Biochemist: The target is the flagellar secretion chaperone FliS from Clostridia.

Target sequence: MNQYGYQQYKTQSINTMTKAEMLILLYDELIKRLTRAEMALKNQNFTAFEEAVTRCKEIVDYLASTLDKKYDISKELSRMYEYFQFELARLSAGRKTEIIAELKPLIMELRDTFKEADKINSGEKAKSK

Starting minibinder sequence: NIKEEVLQFLARFSKFVLKMVAENIEKVEDEEEKEELREQLAELAEKFAERLKKFAEKIKAEQ

The predicted pose of the binder on its target:
Amino acid sequence: MNQYGYQQYKTQSINTMTKAEMLILLYDELIKRLTRAEMALKNQNFTAFEEAVTRCKEIVDYLASTLDKKYDISKELSRMYEYFQFELARLSAGRKTEIIAELKPLIMELRDTFKEADKINSGEKAKSK
Amino acid sequence: NIKEEVLQFLARFSKFVLKMVAENIEKVEDEEEKEELREQLAELAEKFAERLKKFAEKIKAEQ
């Protein structure tokens, strides 16, 4: 009884407290891994390239798994994450930096959008005087 | 075209984020603080519109 209640509370607390920060961190990591993949291609280090792209796919899978499907925007995000997976598969097969150049600005737009919204919400807290 | 679909997504996503922030602002009790936050929201809306415009221009250049 107490153990079950504790687990349920902990899960809800973690999801509530870290959602925006988690998303921003994951988007930042995704951008870093795409940059590493680009550099690996330029250095003809295909092992490092494959590892970086695999990590990108894992991050996108995790982002998709965090979506709460009861919200309409989550359906749109899910479709966007499917597009990211499609492009990451093309990147693995074709090894074209053009795909990275298309994905990075889009991912940065999503990250910046979340970050700027979070800043307005956090600015309310920071205005305590 | 897939790039046009991405642009449509970004527009809908931006609109959703602006709506969510506006709803949070409406929960603020202090009217002066609420108005300041509304000004910040208006600035954010302008920033989103500018970035969407730049993205649309990039799509047209690439065909």
């Amino acid at each position: 009884m107490n153990q079950y209640g504790y687990q349920q509370y902990k899960t809800q607390s973690i999801n509530t407290m870290t959602k925006a920060e988690m998303l921003i961190l994951l988007y930042d990591e995704l951008i870093k891994r795409l940059t590493r993949a680009e550099m690996a291609l330029k250095n003809q280090n295909f092992t490092a390239f494959e590892e970086a792209v695999t990590r990108c796919k894992e991050i996108v899978d995790y982002l998709a798994s965090t979506l709460d499907k009861k919200y309409d925007i989550s359906k749109e995000l899910s479709r966007m994450y499917e597009y990211f997976q499609f492009e990451l598969a093309r990147l693995s097969a074709g090894r074209k930096t053009e795909i990275i150049a298309e994905l990075k600005p889009l991912i940065m737009e999503l990250r910046d959008t979340f970050k700027e919204a979070d800043k307005i919400n956090s600015g309310e807290k920071a205005k305590s005087k | 075209n897939i790039k046009e679909e991405v642009l449509q997504f970004l527009a809908r996503f931006s609109k959703f984020v602006l709506k969510m922030v506006a709803e949070n602002i409406e929960k603020v009790e202090d009217e002066e603080e609420k108005e300041e936050l509304r000004e910040q929201l208006a600035e954010l809306a302008e920033k989103f519109a500018e970035r969407l415009k730049k993205f649309a221009e990039k799509i047209k250049a690439e065909q």

Structural biologist: All structures and binding outcomes here are computed predictions, with no measurements behind them.

Biochemist: Will F to I at position 13, with F to R at position 55, let the binder engage the target more strongly?

Structural biologist: Yes, far more strongly in the prediction, and this variant becomes the baseline. In the binder's first helix, I13 keeps the hydrophobic contacts with target I73, L77 and L110 but gives up T113 and F114. In its second helix, F55 has no steady partner, whereas R55 forms a salt bridge with target E109, taking over from binder R51. Neither substitution can be credited alone.

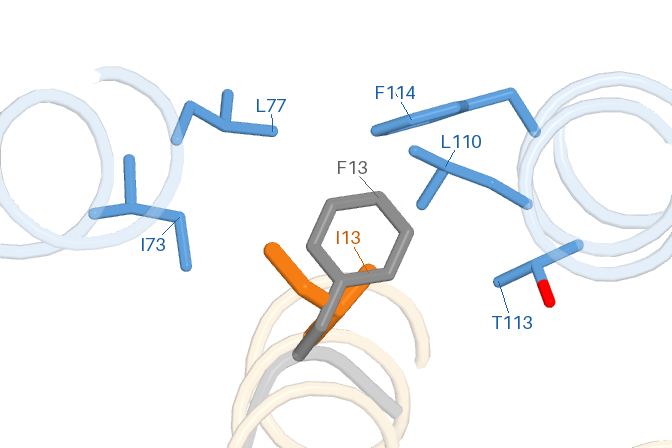
F to I at position 13, old side chain gray and new orange, with target I73, L77, L110, T113 and F114 in blue. The close-ups each come from a single predicted structure, whose polar contacts are dashed; a bond that most other predictions lack is treated as absent in the text.

Biochemist: Does Q to T at position 40 lose or gain affinity?

Structural biologist: It loses predicted affinity, so Q40 stays. Both side chains rest against target I120 from the second helix, so the contacts don't explain the loss.

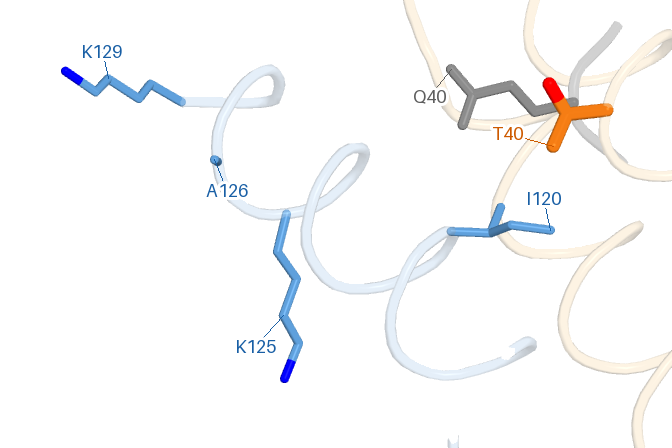
Q to T at position 40, with target I120, K125, A126 and K129.

Biochemist: Is the variant with E to D at position 36 and L to M at position 44 predicted to bind better?

Structural biologist: No, it is predicted to be comparable, and the baseline stands. Neither acid at position 36 has a steady partner. Farther along the second helix, M44 keeps leucine's contacts with target E116 and I120 and adds A117. Binder V6 gains packing while F9 loses some.

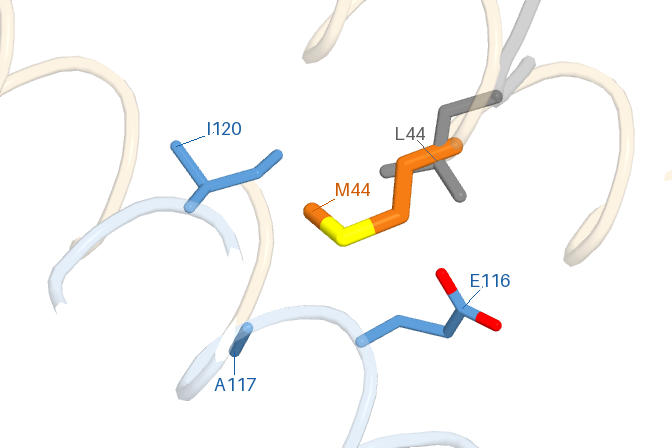
L to M at position 44, with target E116, A117 and I120.

Biochemist: Would R to Y at position 51 leave binding unaffected?

Structural biologist: No, predicted binding drops sharply, so R51 stays. This second-helix arginine lies against target E109 and forms a salt bridge with E116. A bulky ring may suit that acidic patch poorly, but the variant cannot be placed reliably, so its contacts are unknown.

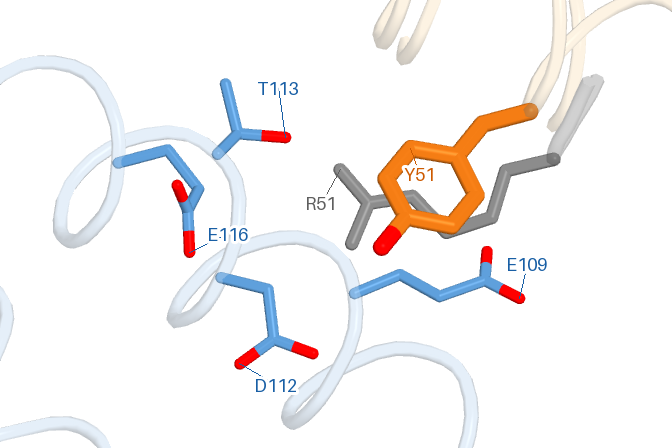
R to Y at position 51, with target E109, D112, T113 and E116.

Biochemist: Does I to R at position 2 push affinity up or down?

Structural biologist: Neither way, the prediction suggests, and I2 remains. At the start of the first helix, both residues lean on target Y83. Arginine's hydrocarbon stem may stand in for isoleucine.

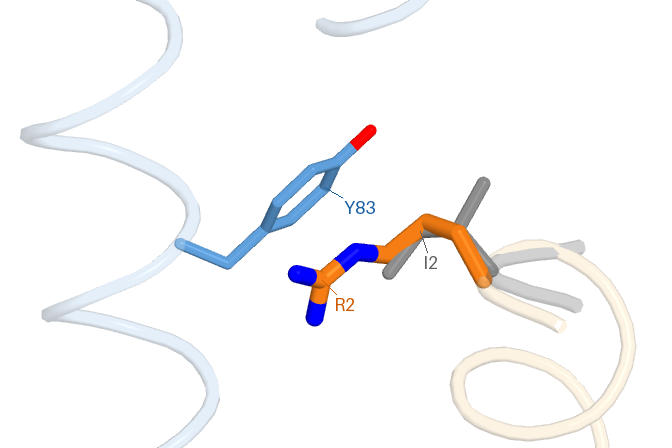
I to R at position 2, with target Y83.

Biochemist: What follows from K to R at position 3 with F to G at position 48?

Structural biologist: Decline, in predicted binding, so neither is kept. Binder R3 turns a marginal contact with target E102 into a salt bridge, but G48 loses the ring's packing against target T113. Glycine may also loosen the second helix, though the two substitutions aren't separated here.

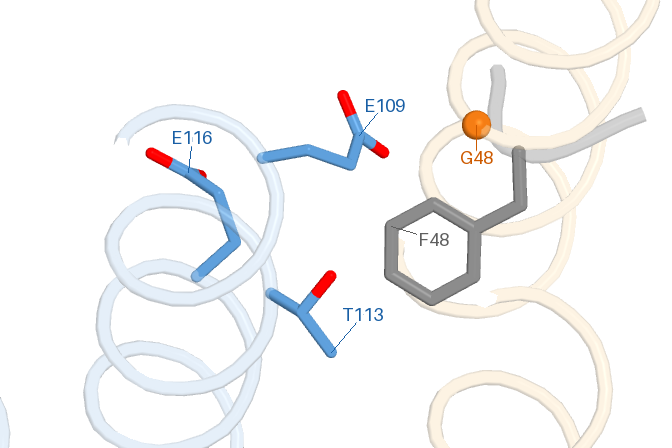
F to G at position 48, with target E109, T113 and E116.

Biochemist: Will Q to W at position 40 make the binder hold more strongly?

Structural biologist: No, far less strongly as modelled, and Q40 stays. Tryptophan still meets target I120. With threonine also worse, this site may prefer glutamine's flexible, polar side chain to a branched or bulky one.

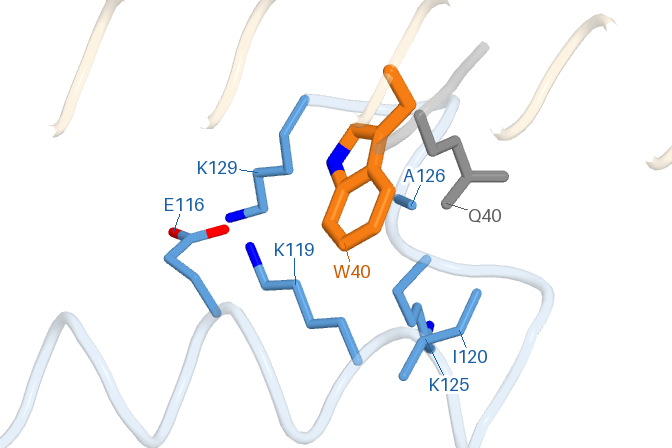
Q to W at position 40, with target E116, K119, I120 and K125.

Biochemist: Does E to K at position 33 lose or gain affinity?

Structural biologist: It gains predicted affinity and joins the baseline. In the second helix, E33 has no steady contact, while K33 just grazes target G123. Reversing the charge may relieve repulsion from target E124, which lies near E33 in the starting model. Elsewhere, binder K3 gains a salt bridge with target E102.

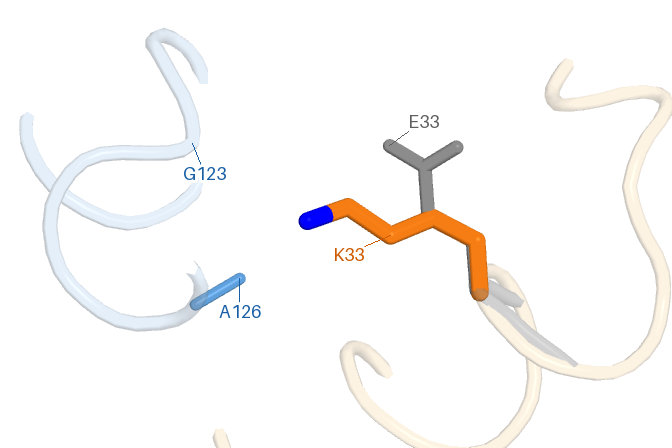
E to K at position 33, the old binder overlaid on the new pose, with target G123 and A126.

Biochemist: Is the variant with K to L at position 33 predicted to be the better binder?

Structural biologist: No, it is predicted to be worse, so K33 stays. Leucine loses the light contact with target G123 and finds no other. This suggests that lysine contributes something beyond removing an acid, perhaps its positive charge.

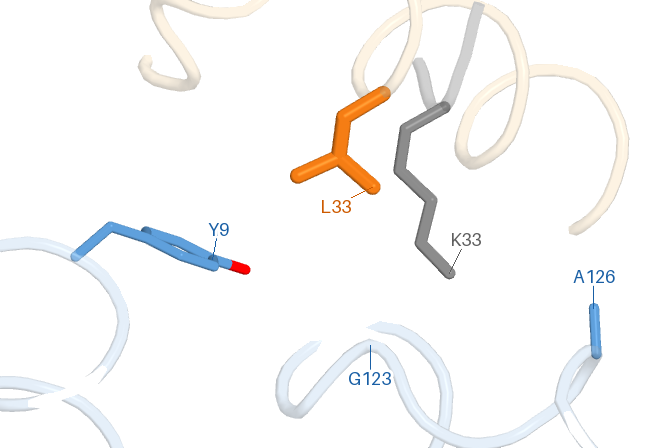
K to L at position 33, with target Y9, G123 and A126.

Biochemist: Is binding unaffected by F to H at position 48?

Structural biologist: No, computed binding falls steeply, and F48 is retained. Histidine keeps the contact with target T113 and adds a hydrogen bond to E116, but binder I13 loses target M80 and F114. The new polar bond may be poor compensation for that hydrophobic packing.

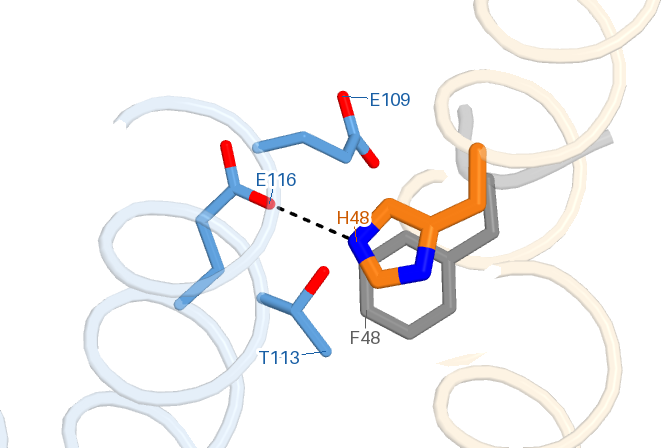
F to H at position 48, with target E109, T113 and E116.

Biochemist: Which way does S to K at position 14 move affinity?

Structural biologist: Up, in the prediction, making this the baseline. From the first helix, serine scarcely reaches target T113. Lysine hydrogen-bonds to it, lies along target E109 and forms a salt bridge there. Its length and charge both seem to suit this acidic surface.

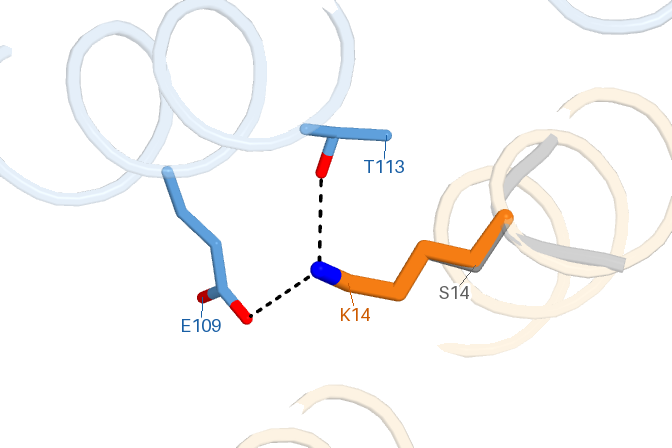
S to K at position 14, with target E109 and T113.

Biochemist: What verdict describes the effect of L to Y at position 10 with E to R at position 36?

Structural biologist: Decline, and a large one in predicted binding, so both are dropped. Binder L10 contacts target E109, while Y10 also reaches M80, L106 and L110 and hydrogen-bonds to the L106 backbone. Position 36 still has no steady partner. Binder I13, L44 and R55 each lose packing, perhaps through crowding by the ring, but either substitution could be responsible.

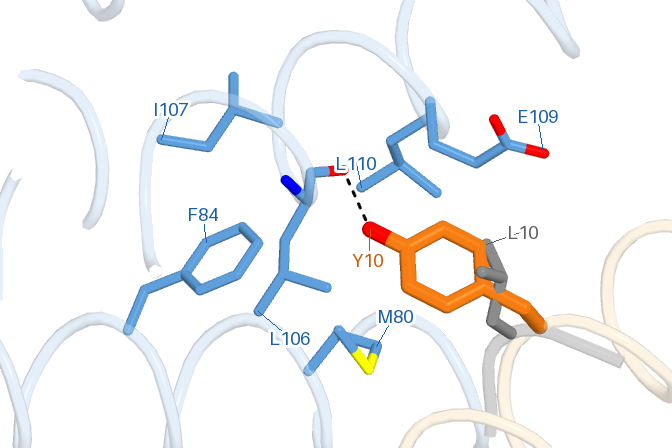
L to Y at position 10, with target M80, L106, E109 and L110.

Biochemist: Will L to I at position 10, with L to M at position 44, strengthen engagement?

Structural biologist: No, modelled binding is much weaker, and both leucines stay. Binder I10 contacts target M80 instead of E109, M44 keeps leucine's partners, and binder I13 loses target M80 and F114. Since M44 appears in an earlier neutral pair, I suspect the branching of I10, though no variant isolates it.

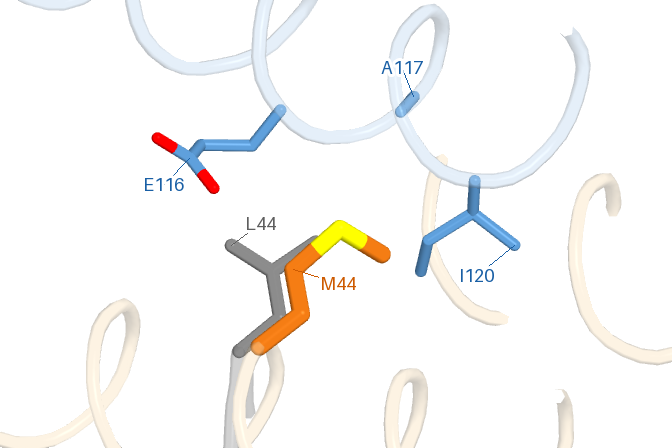
L to M at position 44, with target E116, A117 and I120.

Biochemist: Is affinity lost or gained with F to L at position 16?

Structural biologist: Neither, as predicted, so F16 stays. In the first helix, leucine keeps target D72 and I73 but lets go of E76, while binder M20 picks up target I73. The aromatic ring seems dispensable.

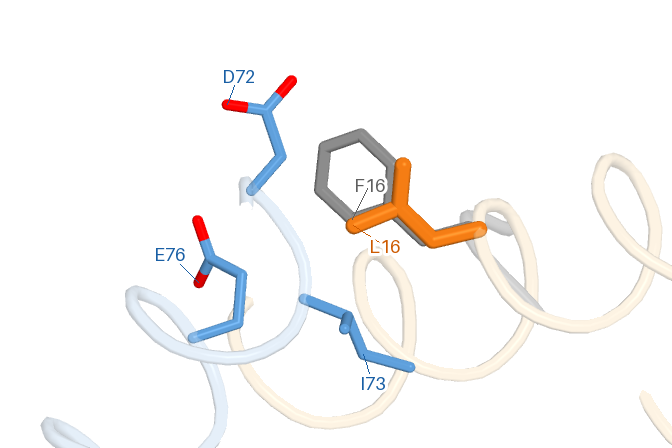
F to L at position 16, with target D72, I73 and E76.

Biochemist: Does F to H at position 16 give a better predicted binder?

Structural biologist: No, the prediction is comparable and the baseline holds. Histidine likewise keeps target D72 and I73 and loses E76, so the site appears to tolerate some polarity too.

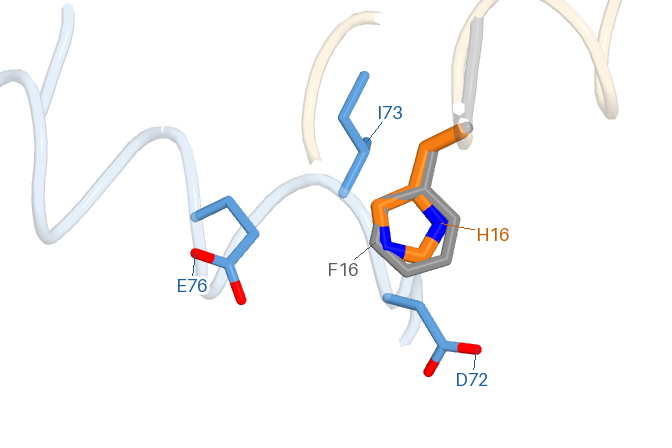
F to H at position 16, with target D72, I73 and E76.

Biochemist: Would F to E at position 9, with R to Y at position 55, leave binding unchanged?

Structural biologist: No, binding is expected to drop, and neither is adopted. In the first helix, F9 lies against target R79 and M80. E9 forms a salt bridge with R79 but loses M80 and sits near the like-charged target E76. Binder Y55 gives up arginine's salt bridge with target E109 and only brushes L106. Either change could be costly.

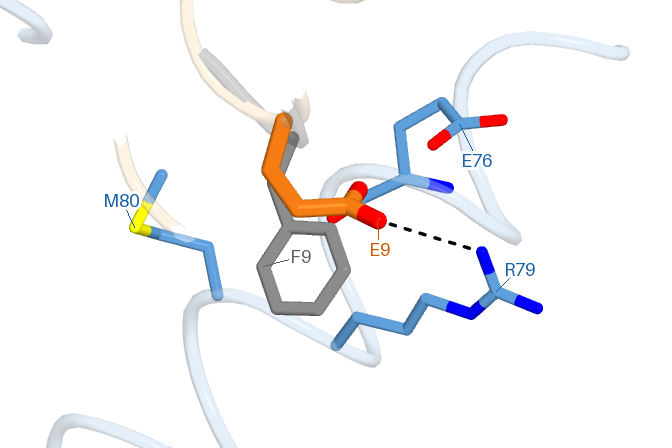
F to E at position 9, with target E76, R79 and M80.

Biochemist: Does F to V at position 48 send affinity up or down?

Structural biologist: Down, by prediction, so F48 remains. Valine no longer reaches target T113, binder K14 loses its hydrogen bond to that residue, and binder I13 loses target F114. Taken with glycine and histidine, this suggests the site needs both size and hydrophobicity.

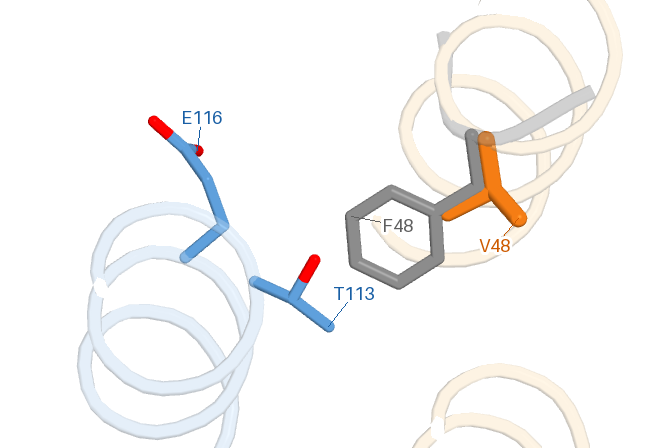
F to V at position 48, with target T113 and E116.

Biochemist: What is the binding consequence of R to N at position 51?

Structural biologist: None, or nearly so in the prediction, and R51 stays. Asparagine loses the salt bridge with target E116 and only skims E109. That bridge seems dispensable in this baseline, so tyrosine's earlier penalty may reflect its bulk more than the missing charge.

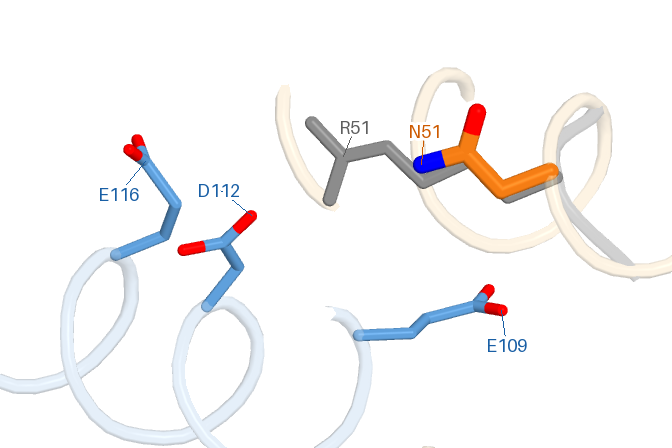
R to N at position 51, with target E109, D112 and E116.

Biochemist: Will L to V at position 52 let the binder engage more strongly?

Structural biologist: No, about as strongly in the model, so L52 stays. Both residues make only glancing contact with target E109 from the second helix, which probably leaves little to gain or lose.

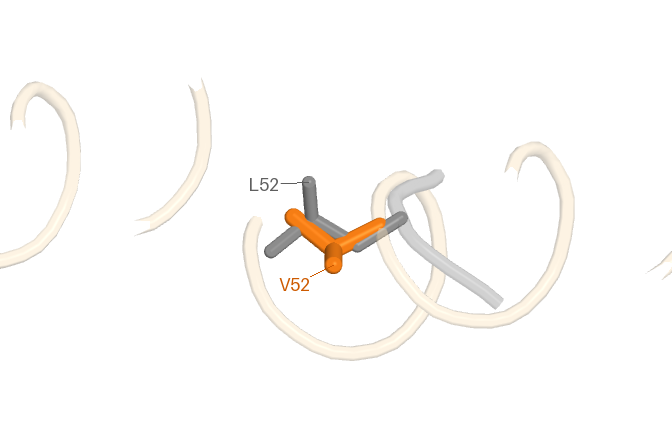
L to V at position 52, with no target residue near enough to draw.

Biochemist: Which variant ranks best overall?

Structural biologist: The one combining F to I at position 13, S to K at position 14, E to K at position 33 and F to R at position 55. It is predicted to bind far better than the start, with a confidently modelled interface.

Final sequence: NIKEEVLQFLARIKKFVLKMVAENIEKVEDEEKKEELREQLAELAEKFAERLKKRAEKIKAEQ

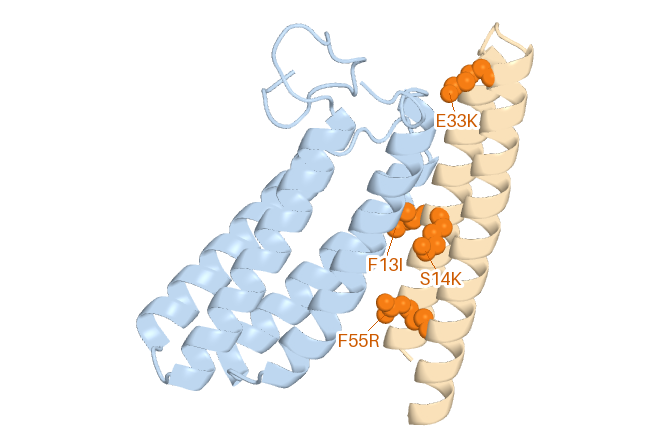
The whole final complex, target pale blue and binder pale orange, with side chains that differ from the start as orange spheres.

Biochemist: What does this target want from a binder?

Structural biologist: The predictions favor a hydrophobic face on the binder's first helix, with V6, F9, I13, V17 and V21 covering a target surface that includes L77, M80, Y83, L110, F114 and A117. On the second helix, they favor phenylalanine at 48 against target T113 and glutamine at 40 against target I120.

Around that packing they favor long, positive side chains: binder K14 and R55 pair with target E109, and K33 hydrogen-bonds to the backbone of target G123 in the final model. Binder positions 2, 16 and 52 tolerate the substitutions tried.

They argue against smaller or more polar residues at 48, threonine or tryptophan at 40, glutamate or leucine at 33, and tyrosine at 51. Keeping leucine at 10 also looks safer, though that evidence comes only from paired substitutions. Added contacts alone are a poor guide, especially when binder I13 loses its packing against target M80 and F114 in exchange.